# Side-chain trials of a minibinder against a cellulose-binding domain

A surface made mostly of β-strands offers a helical binder an awkward mixture of chemistry. At this site on a cellulose binding domain-containing protein from Actinomycetes, tryptophan and tyrosine rings lay among small polar side chains. A binder had to cover the rings without stranding the neighboring amides and hydroxyls, which lose hydrogen bonds to water when buried.

Target sequence: MTGACSATIETTNSWPGGFQSNVTVRAGGSAVNGWTVKWTWPSGQTISSLWNGTQSVSGSSVTVRNADYNGSIAAGGSTMFGFTANGIAATPTATCTTP

Starting binder, 64 residues: NFTKREMDQGMMLASLHMARTGSKKMQRMFRRAARAKQKDPLSRRAHRLMRRMMRQMMREMAAQ

Predicted structure:
Amino acid sequence: MTGACSATIETTNSWPGGFQSNVTVRAGGSAVNGWTVKWTWPSGQTISSLWNGTQSVSGSSVTVRNADYNGSIAAGGSTMFGFTANGIAATPTATCTTP
Amino acid sequence: NFTKREMDQGMMLASLHMARTGSKKMQRMFRRAARAKQKDPLSRRAHRLMRRMMRQMMREMAAQ
Repeated sequence: MTGACSATIETTNSWPGGFQSNVTVRAGGSAVNGWTVKWTWPSGQTISSLWNGTQSVSGSSVTVRNADYNGSIAAGGSTMFGFTANGIAATPTATCTTP
Repeated sequence: NFTKREMDQGMMLASLHMARTGSKKMQRMFRRAARAKQKDPLSRRAHRLMRRMMRQMMREMAAQ
């Protein structure tokens, strides 16, 4: 059993037809040992490249699980993953879960 | 030569640099490296583009 986590998507760069975002994954009051972040794209965006995580996509729904090396987050700590995407930049609300 | 973890961490460092500086040259190099990494992260092309991107980042940091 593990504590709650959260994830915030921030667009750090954009260009015609594409953008780059970083996602901060934060542990709450308890340490996290494995995390999964999910969101749904609002306007047909697609991920073109992703690092520091493993993606799985179904339609507009994106799931990202931790990499082998960044799944443990100390209480109150954070880690990051990032991606490039096609489409107009968006920062949908992401959910974070633990096993 | 880079491990998979080092490639991913290099992409993260470059993304933070671009966010801070707005460098258009870095943006172009980053997009090419990201595409190559996604297709085959251990390829010679991905390594070459990563090295070029990291060198450019270092030049820009030194010029500040």

The structures and binding effects were all computed rather than measured, and may be mistaken. Each trial was compared with the parent sequence, meaning the best design up to that point. Mutations always refer to the binder.

## 1. Ala62→Leu

Ala62, in the binder's third helix, had no persistent contact with the target. The leucine variant ranked better and became the parent sequence. Leu62 also stayed out of the interface, so the contacts did not explain the gain.

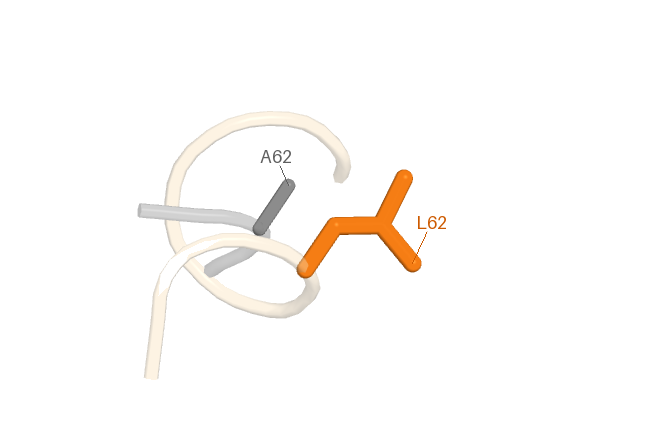
Ala62→Leu, with the old side chain gray and the new one orange; target residues, blue in these close-ups, are too distant to appear here. Dashes in these pictures mark polar contacts in a single prediction; the discussion ignores those that don't recur across predictions.

## 2. Ala19→Leu

In the first helix, Ala19 rested against the target's Thr12. The predicted effect of leucine was negative, and alanine stayed. Leu19 touched the same threonine and found no new partner, suggesting that its extra bulk was of little use there.

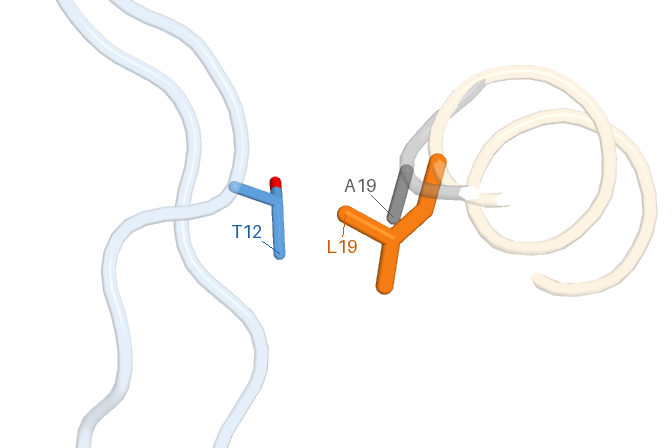
Ala19→Leu beside target Thr12.

## 3. Ala34→Gln

Ala34, in the second helix, hydrogen-bonded through its backbone to the target's Ser49. Glutamine was far inferior by the score and was discarded. The variant could not be placed reliably on the target. A backbone hydrogen bond requires close approach, which a longer side chain may have obstructed.

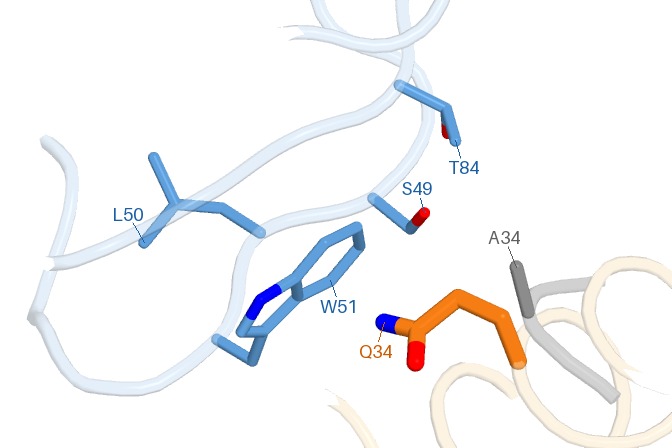
Ala34→Gln with target Ser49, Leu50, Trp51 and Thr84.

## 4. Arg31→His

Arg31 of the second helix lay against the target's Trp15. Histidine ranked far worse and was not kept. It still touched Trp15, but being shorter and mostly uncharged, it probably could not reproduce the cation–π attraction that arginine can form with an indole ring.

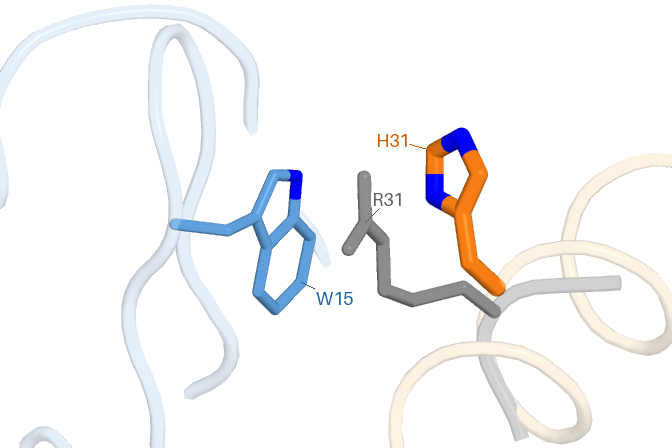
Arg31→His beside target Trp15.

## 5. Phe30→Tyr

The ring of Phe30, also in the second helix, contacted the target's Gln20 and Trp51. Tyrosine was computed to be strongly unfavorable, so phenylalanine remained. No dependable binding geometry emerged. The added hydroxyl may have lacked either room or a hydrogen-bond partner.

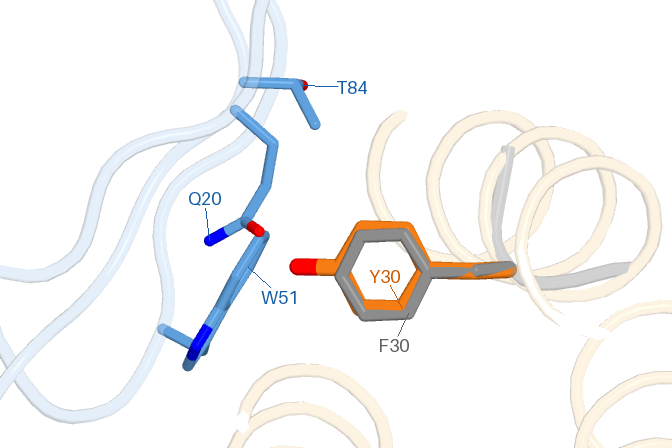
Phe30→Tyr, laid onto the parent's pose, with target Gln20, Trp51 and Thr84.

## 6. Met12→Asp

Met12 reached from the first helix to the target's Asn22, Trp51, Met80 and Phe81. Aspartate had a large negative predicted effect and was rejected. The binder's placement became uncertain, plausibly because a short, charged group could neither fill this largely nonpolar patch nor stay hydrated within it.

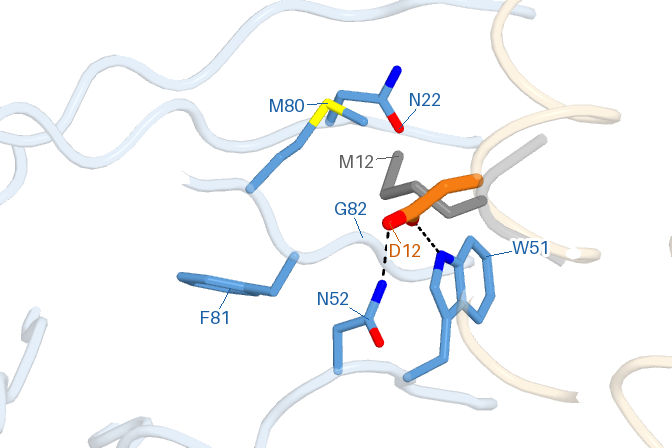
Met12→Asp with target Asn22, Trp51, Asn52, Met80, Phe81 and Gly82.

## 7. Arg5→Ala

Near the start of the first helix, Arg5 leaned on the target's loop residue Tyr69. Alanine was inferior by the score, and arginine was retained. Ala5 still touched the tyrosine, but a methyl group presumably covered less of the ring and offered it no positive charge.

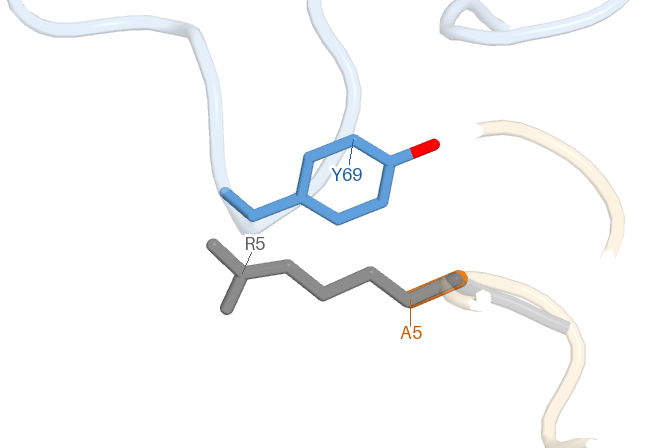
Arg5→Ala beside target Tyr69.

## 8. Ser15→Tyr

Ser15, in the first helix, formed a hydrogen bond with the target's Asn22. The tyrosine variant ranked much worse and was dropped. It had no well-defined bound position. Although tyrosine also carries a hydroxyl, its ring was probably too large for the gap between helix and strands.

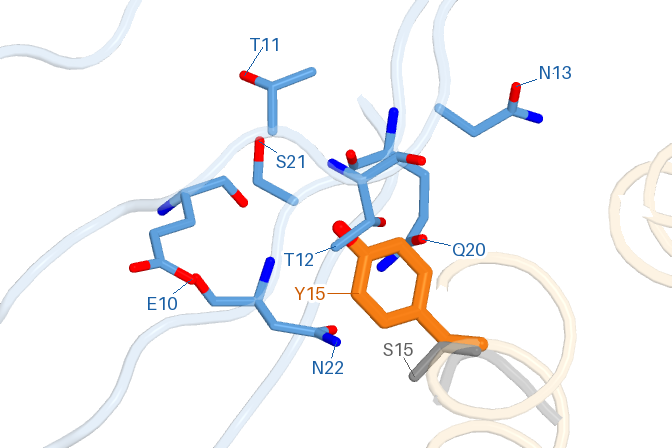
Ser15→Tyr, laid onto the parent's pose, with target residues including Thr12, Asn13, Gln20 and Asn22.

## 9. Ala34→Ser

Serine was tried in place of Ala34, whose backbone bonded to the target's Ser49. The change was computed to be highly unfavorable and was not adopted. Ser34 only grazed the target's Ser49, Trp51 and Thr84, and the backbone bond was gone. Even a hydroxyl may have been too bulky or too polar for this close approach.

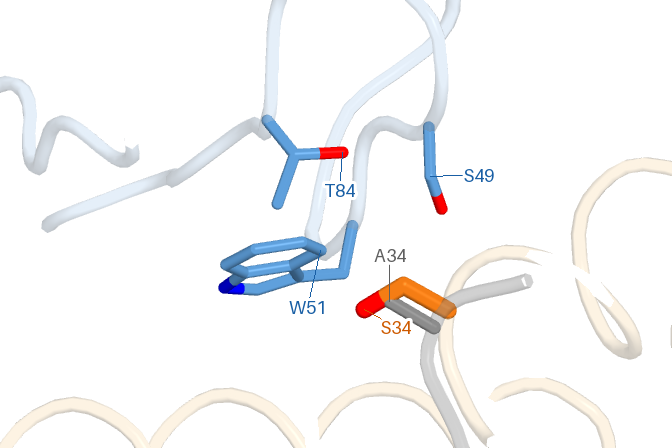
Ala34→Ser with target Ser49, Trp51 and Thr84.

## 10. Asp8→Glu and Gln9→Phe

In the first helix, Asp8 contacted the target's Trp51 and Asn52, hydrogen-bonding to the Asn52 backbone and to Tyr69. Its neighbor Gln9 only brushed Asn52. The double mutant was far inferior by the score and was set aside. No reliable complex was predicted. Glutamate's extra methylene may have misaligned the hydrogen bonds, but the phenylalanine could also have been responsible.

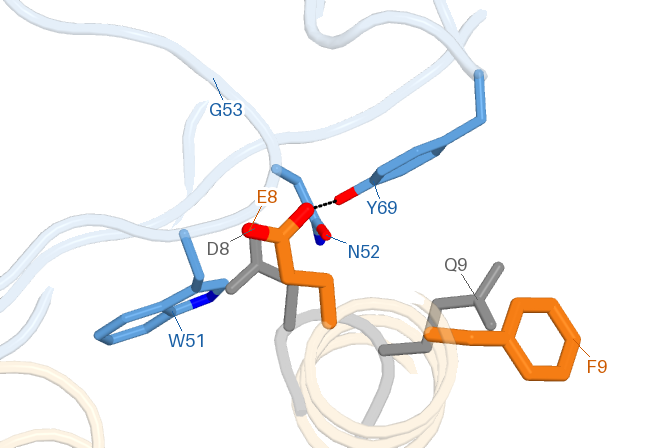
Asp8→Glu and Gln9→Phe with target Trp51, Asn52, Gly53 and Tyr69.

## 11. Ser15→Thr and His17→Phe

Both positions lay in the first helix, where Ser15 bonded to the target's Asn22 and His17 had no lasting target contact. The predicted effect was positive, and both mutations entered the parent sequence. Thr15 kept the hydrogen bond and added contacts with the target's Gln20 and Trp51, while Phe17 remained outside the interface. Threonine's methyl group may have filled a small gap, though this trial could not apportion credit.

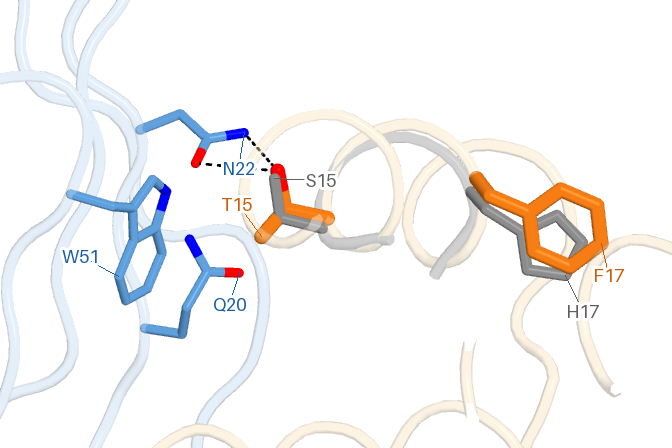
Ser15→Thr and His17→Phe with target Gln20, Asn22 and Trp51.

## 12. Arg31→Lys

Lysine replaced the arginine that lay against the target's Trp15. The variant ranked worse, leaving Arg31 in place. Lys31 maintained the tryptophan contact, and the binder's Phe30 gained one with the target's Thr84. Since lysine kept the charge and still fell short, arginine's flat guanidinium group probably suited the ring better than an amine did.

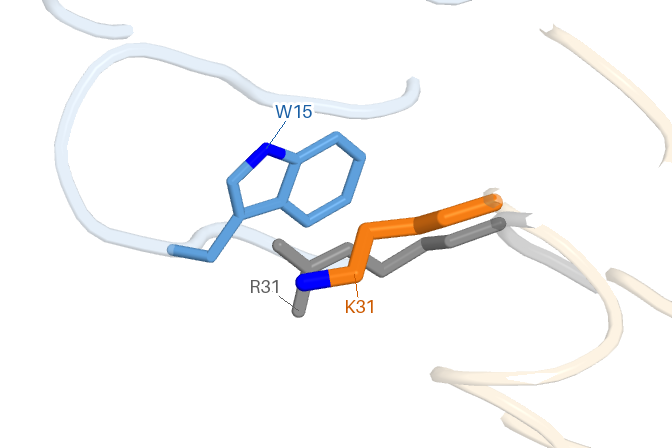
Arg31→Lys beside target Trp15.

## 13. Ala19→Gly and Ala34→Arg

In the current parent sequence, Ala19 lightly touched the target's Thr12, and Ala34 skimmed its Ser49 and Thr84. Together the mutations were computed to be very unfavorable, and neither was kept. The model gave no trustworthy placement. Crowding by arginine would fit the earlier results at position 34, but glycine could also have destabilized the first helix.

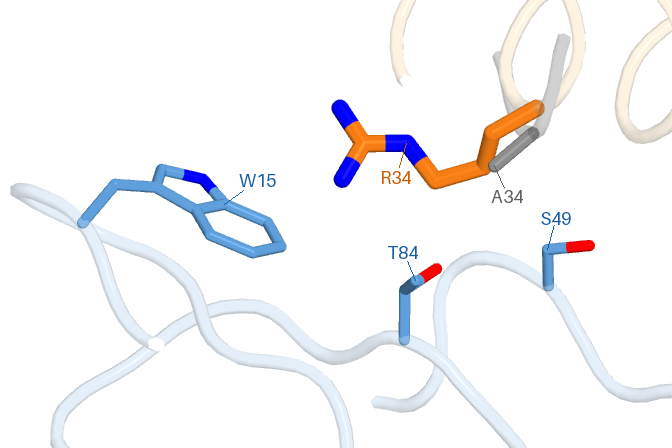
Ala34→Arg with target Trp15, Ser49 and Thr84.

## 14. Asp8→Tyr and Lys37→Leu

Asp8 lay by the target's Trp51 and bonded to its Asn52 backbone and Tyr69, while Lys37, in the second helix, bonded to the backbone of target Leu50. The predicted effect was strongly negative, and the parent sequence stood. The bound arrangement was uncertain. Leucine's side chain cannot hydrogen-bond and tyrosine is a poor mimic of aspartate, so either change could have removed a polar anchor.

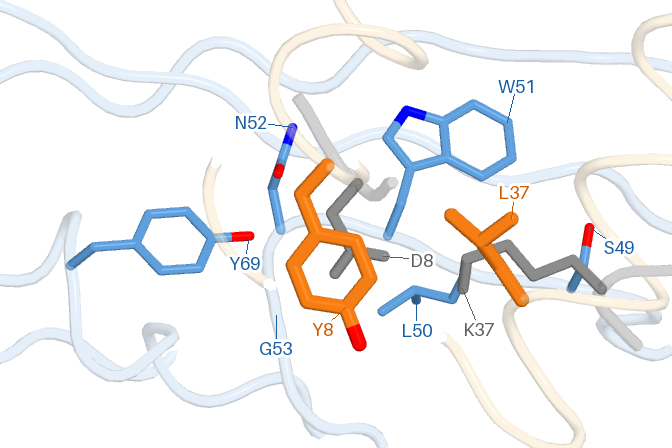
Asp8→Tyr and Lys37→Leu with target Ser49, Leu50, Trp51, Asn52, Gly53 and Tyr69.

## 15. Thr15→Trp

Thr15 sat against the target's Gln20 and Trp51 while bonding to Asn22. Tryptophan ranked far worse and was rejected. As with tyrosine, the binder found no convincing position, which again suggested too little room for an aromatic ring.

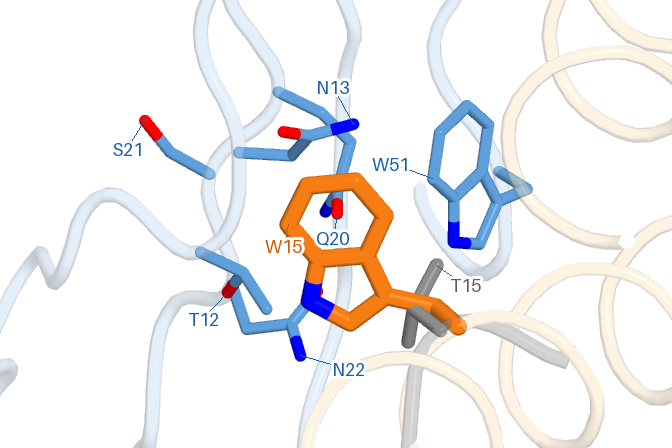
Thr15→Trp, laid onto the parent's pose, with target residues including Gln20, Asn22 and Trp51.

## 16. Gln27→Leu

Gln27, in the second helix, touched the target's Asn13, although their hydrogen bond from the starting design was absent in this parent sequence. Leucine was superior by the score and was carried forward. Leu27 contacted both Asn13 and Trp15 of the target. Elsewhere, the binder's Phe30 reached target Thr84, and Ala34 regained its backbone bond to target Ser49. Nonpolar contact with the tryptophan may have seated the whole helix more closely.

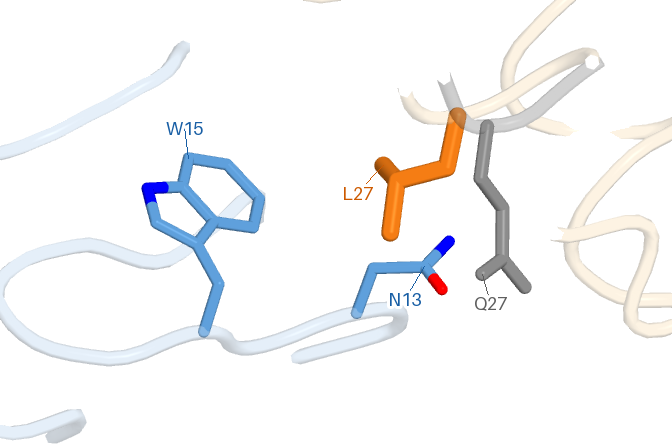
Gln27→Leu with target Asn13 and Trp15.

## 17. Thr15→Ser

This mutation restored the original serine, removing a methyl group from the residue that met the target's Gln20, Asn22 and Trp51. It was far inferior by the score, and threonine was retained.

The binder shifted. Ser15 touched Gln20 and Trp51 and formed a backbone hydrogen bond to Gln20, but no longer bonded to Asn22. The binder's Asp8 gained packing against target Tyr69, and its Met18 gained contact and a backbone bond with target Asn13. However, binder Met12 lost its contacts with target Asn22, Trp51 and Met80. In this background, the threonine methyl appeared to keep the first helix in register.

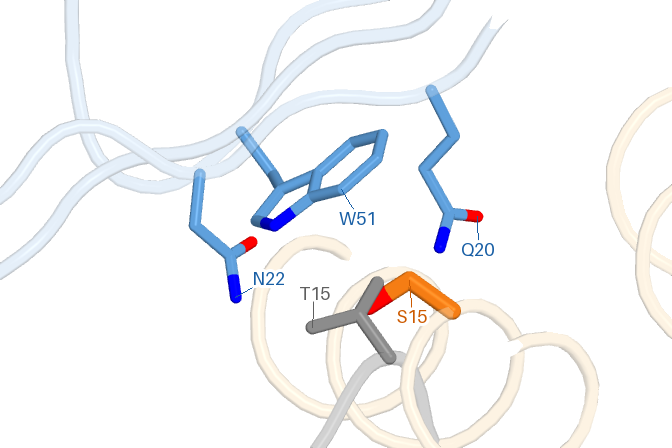
Thr15→Ser with target Gln20, Asn22 and Trp51.

## The resulting design

The best design came from trial 16 and carried Ser15→Thr, His17→Phe, Gln27→Leu and Ala62→Leu. It ranked far better than the starting binder, and its interface was predicted with confidence.

Final sequence: NFTKREMDQGMMLATLFMARTGSKKMLRMFRRAARAKQKDPLSRRAHRLMRRMMRQMMREMLAQ

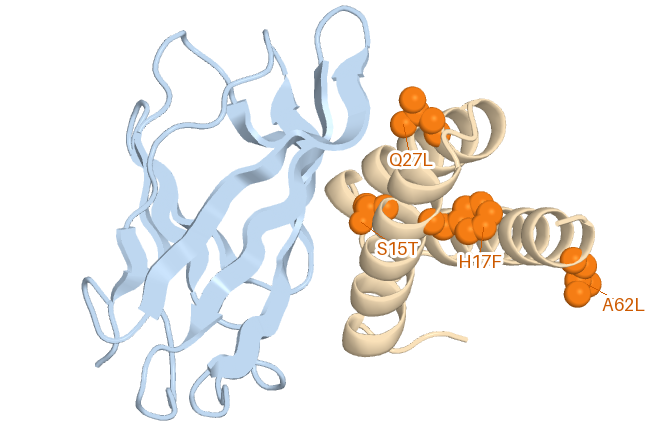
The final complex, with the target pale blue, the binder pale orange and the side chains that differ from the start as orange spheres.

## What the predictions favored

The modelled interface centered on the target's Trp51, surrounded by binder residues Asp8, Met11, Met12, Thr15 and Phe30. The predictions favored nonpolar methionine over aspartate at position 12, and phenylalanine over tyrosine at 30. Position 15 called for threonine, with a hydroxyl for target Asn22 and a methyl for packing.

The target's other rings were best served by long or nonpolar side chains: binder Arg31 and Leu27 against Trp15, and Arg5 against Tyr69. Binder Asp8 and Lys37 supplied hydrogen bonds to the target's backbone and appeared worth preserving, although they were changed only in double mutants. Binder Met11 and Gln38, the latter bonded to the target's Ser48 backbone, went untested.

Where the helices approached the strands, the predictions favored small residues, with alanine preferred at binder position 19 and especially at 34. The changes to avoid were aromatic bulk at 15, a negative charge at 12, a hydroxyl on the ring at 30, and anything larger than alanine at 34.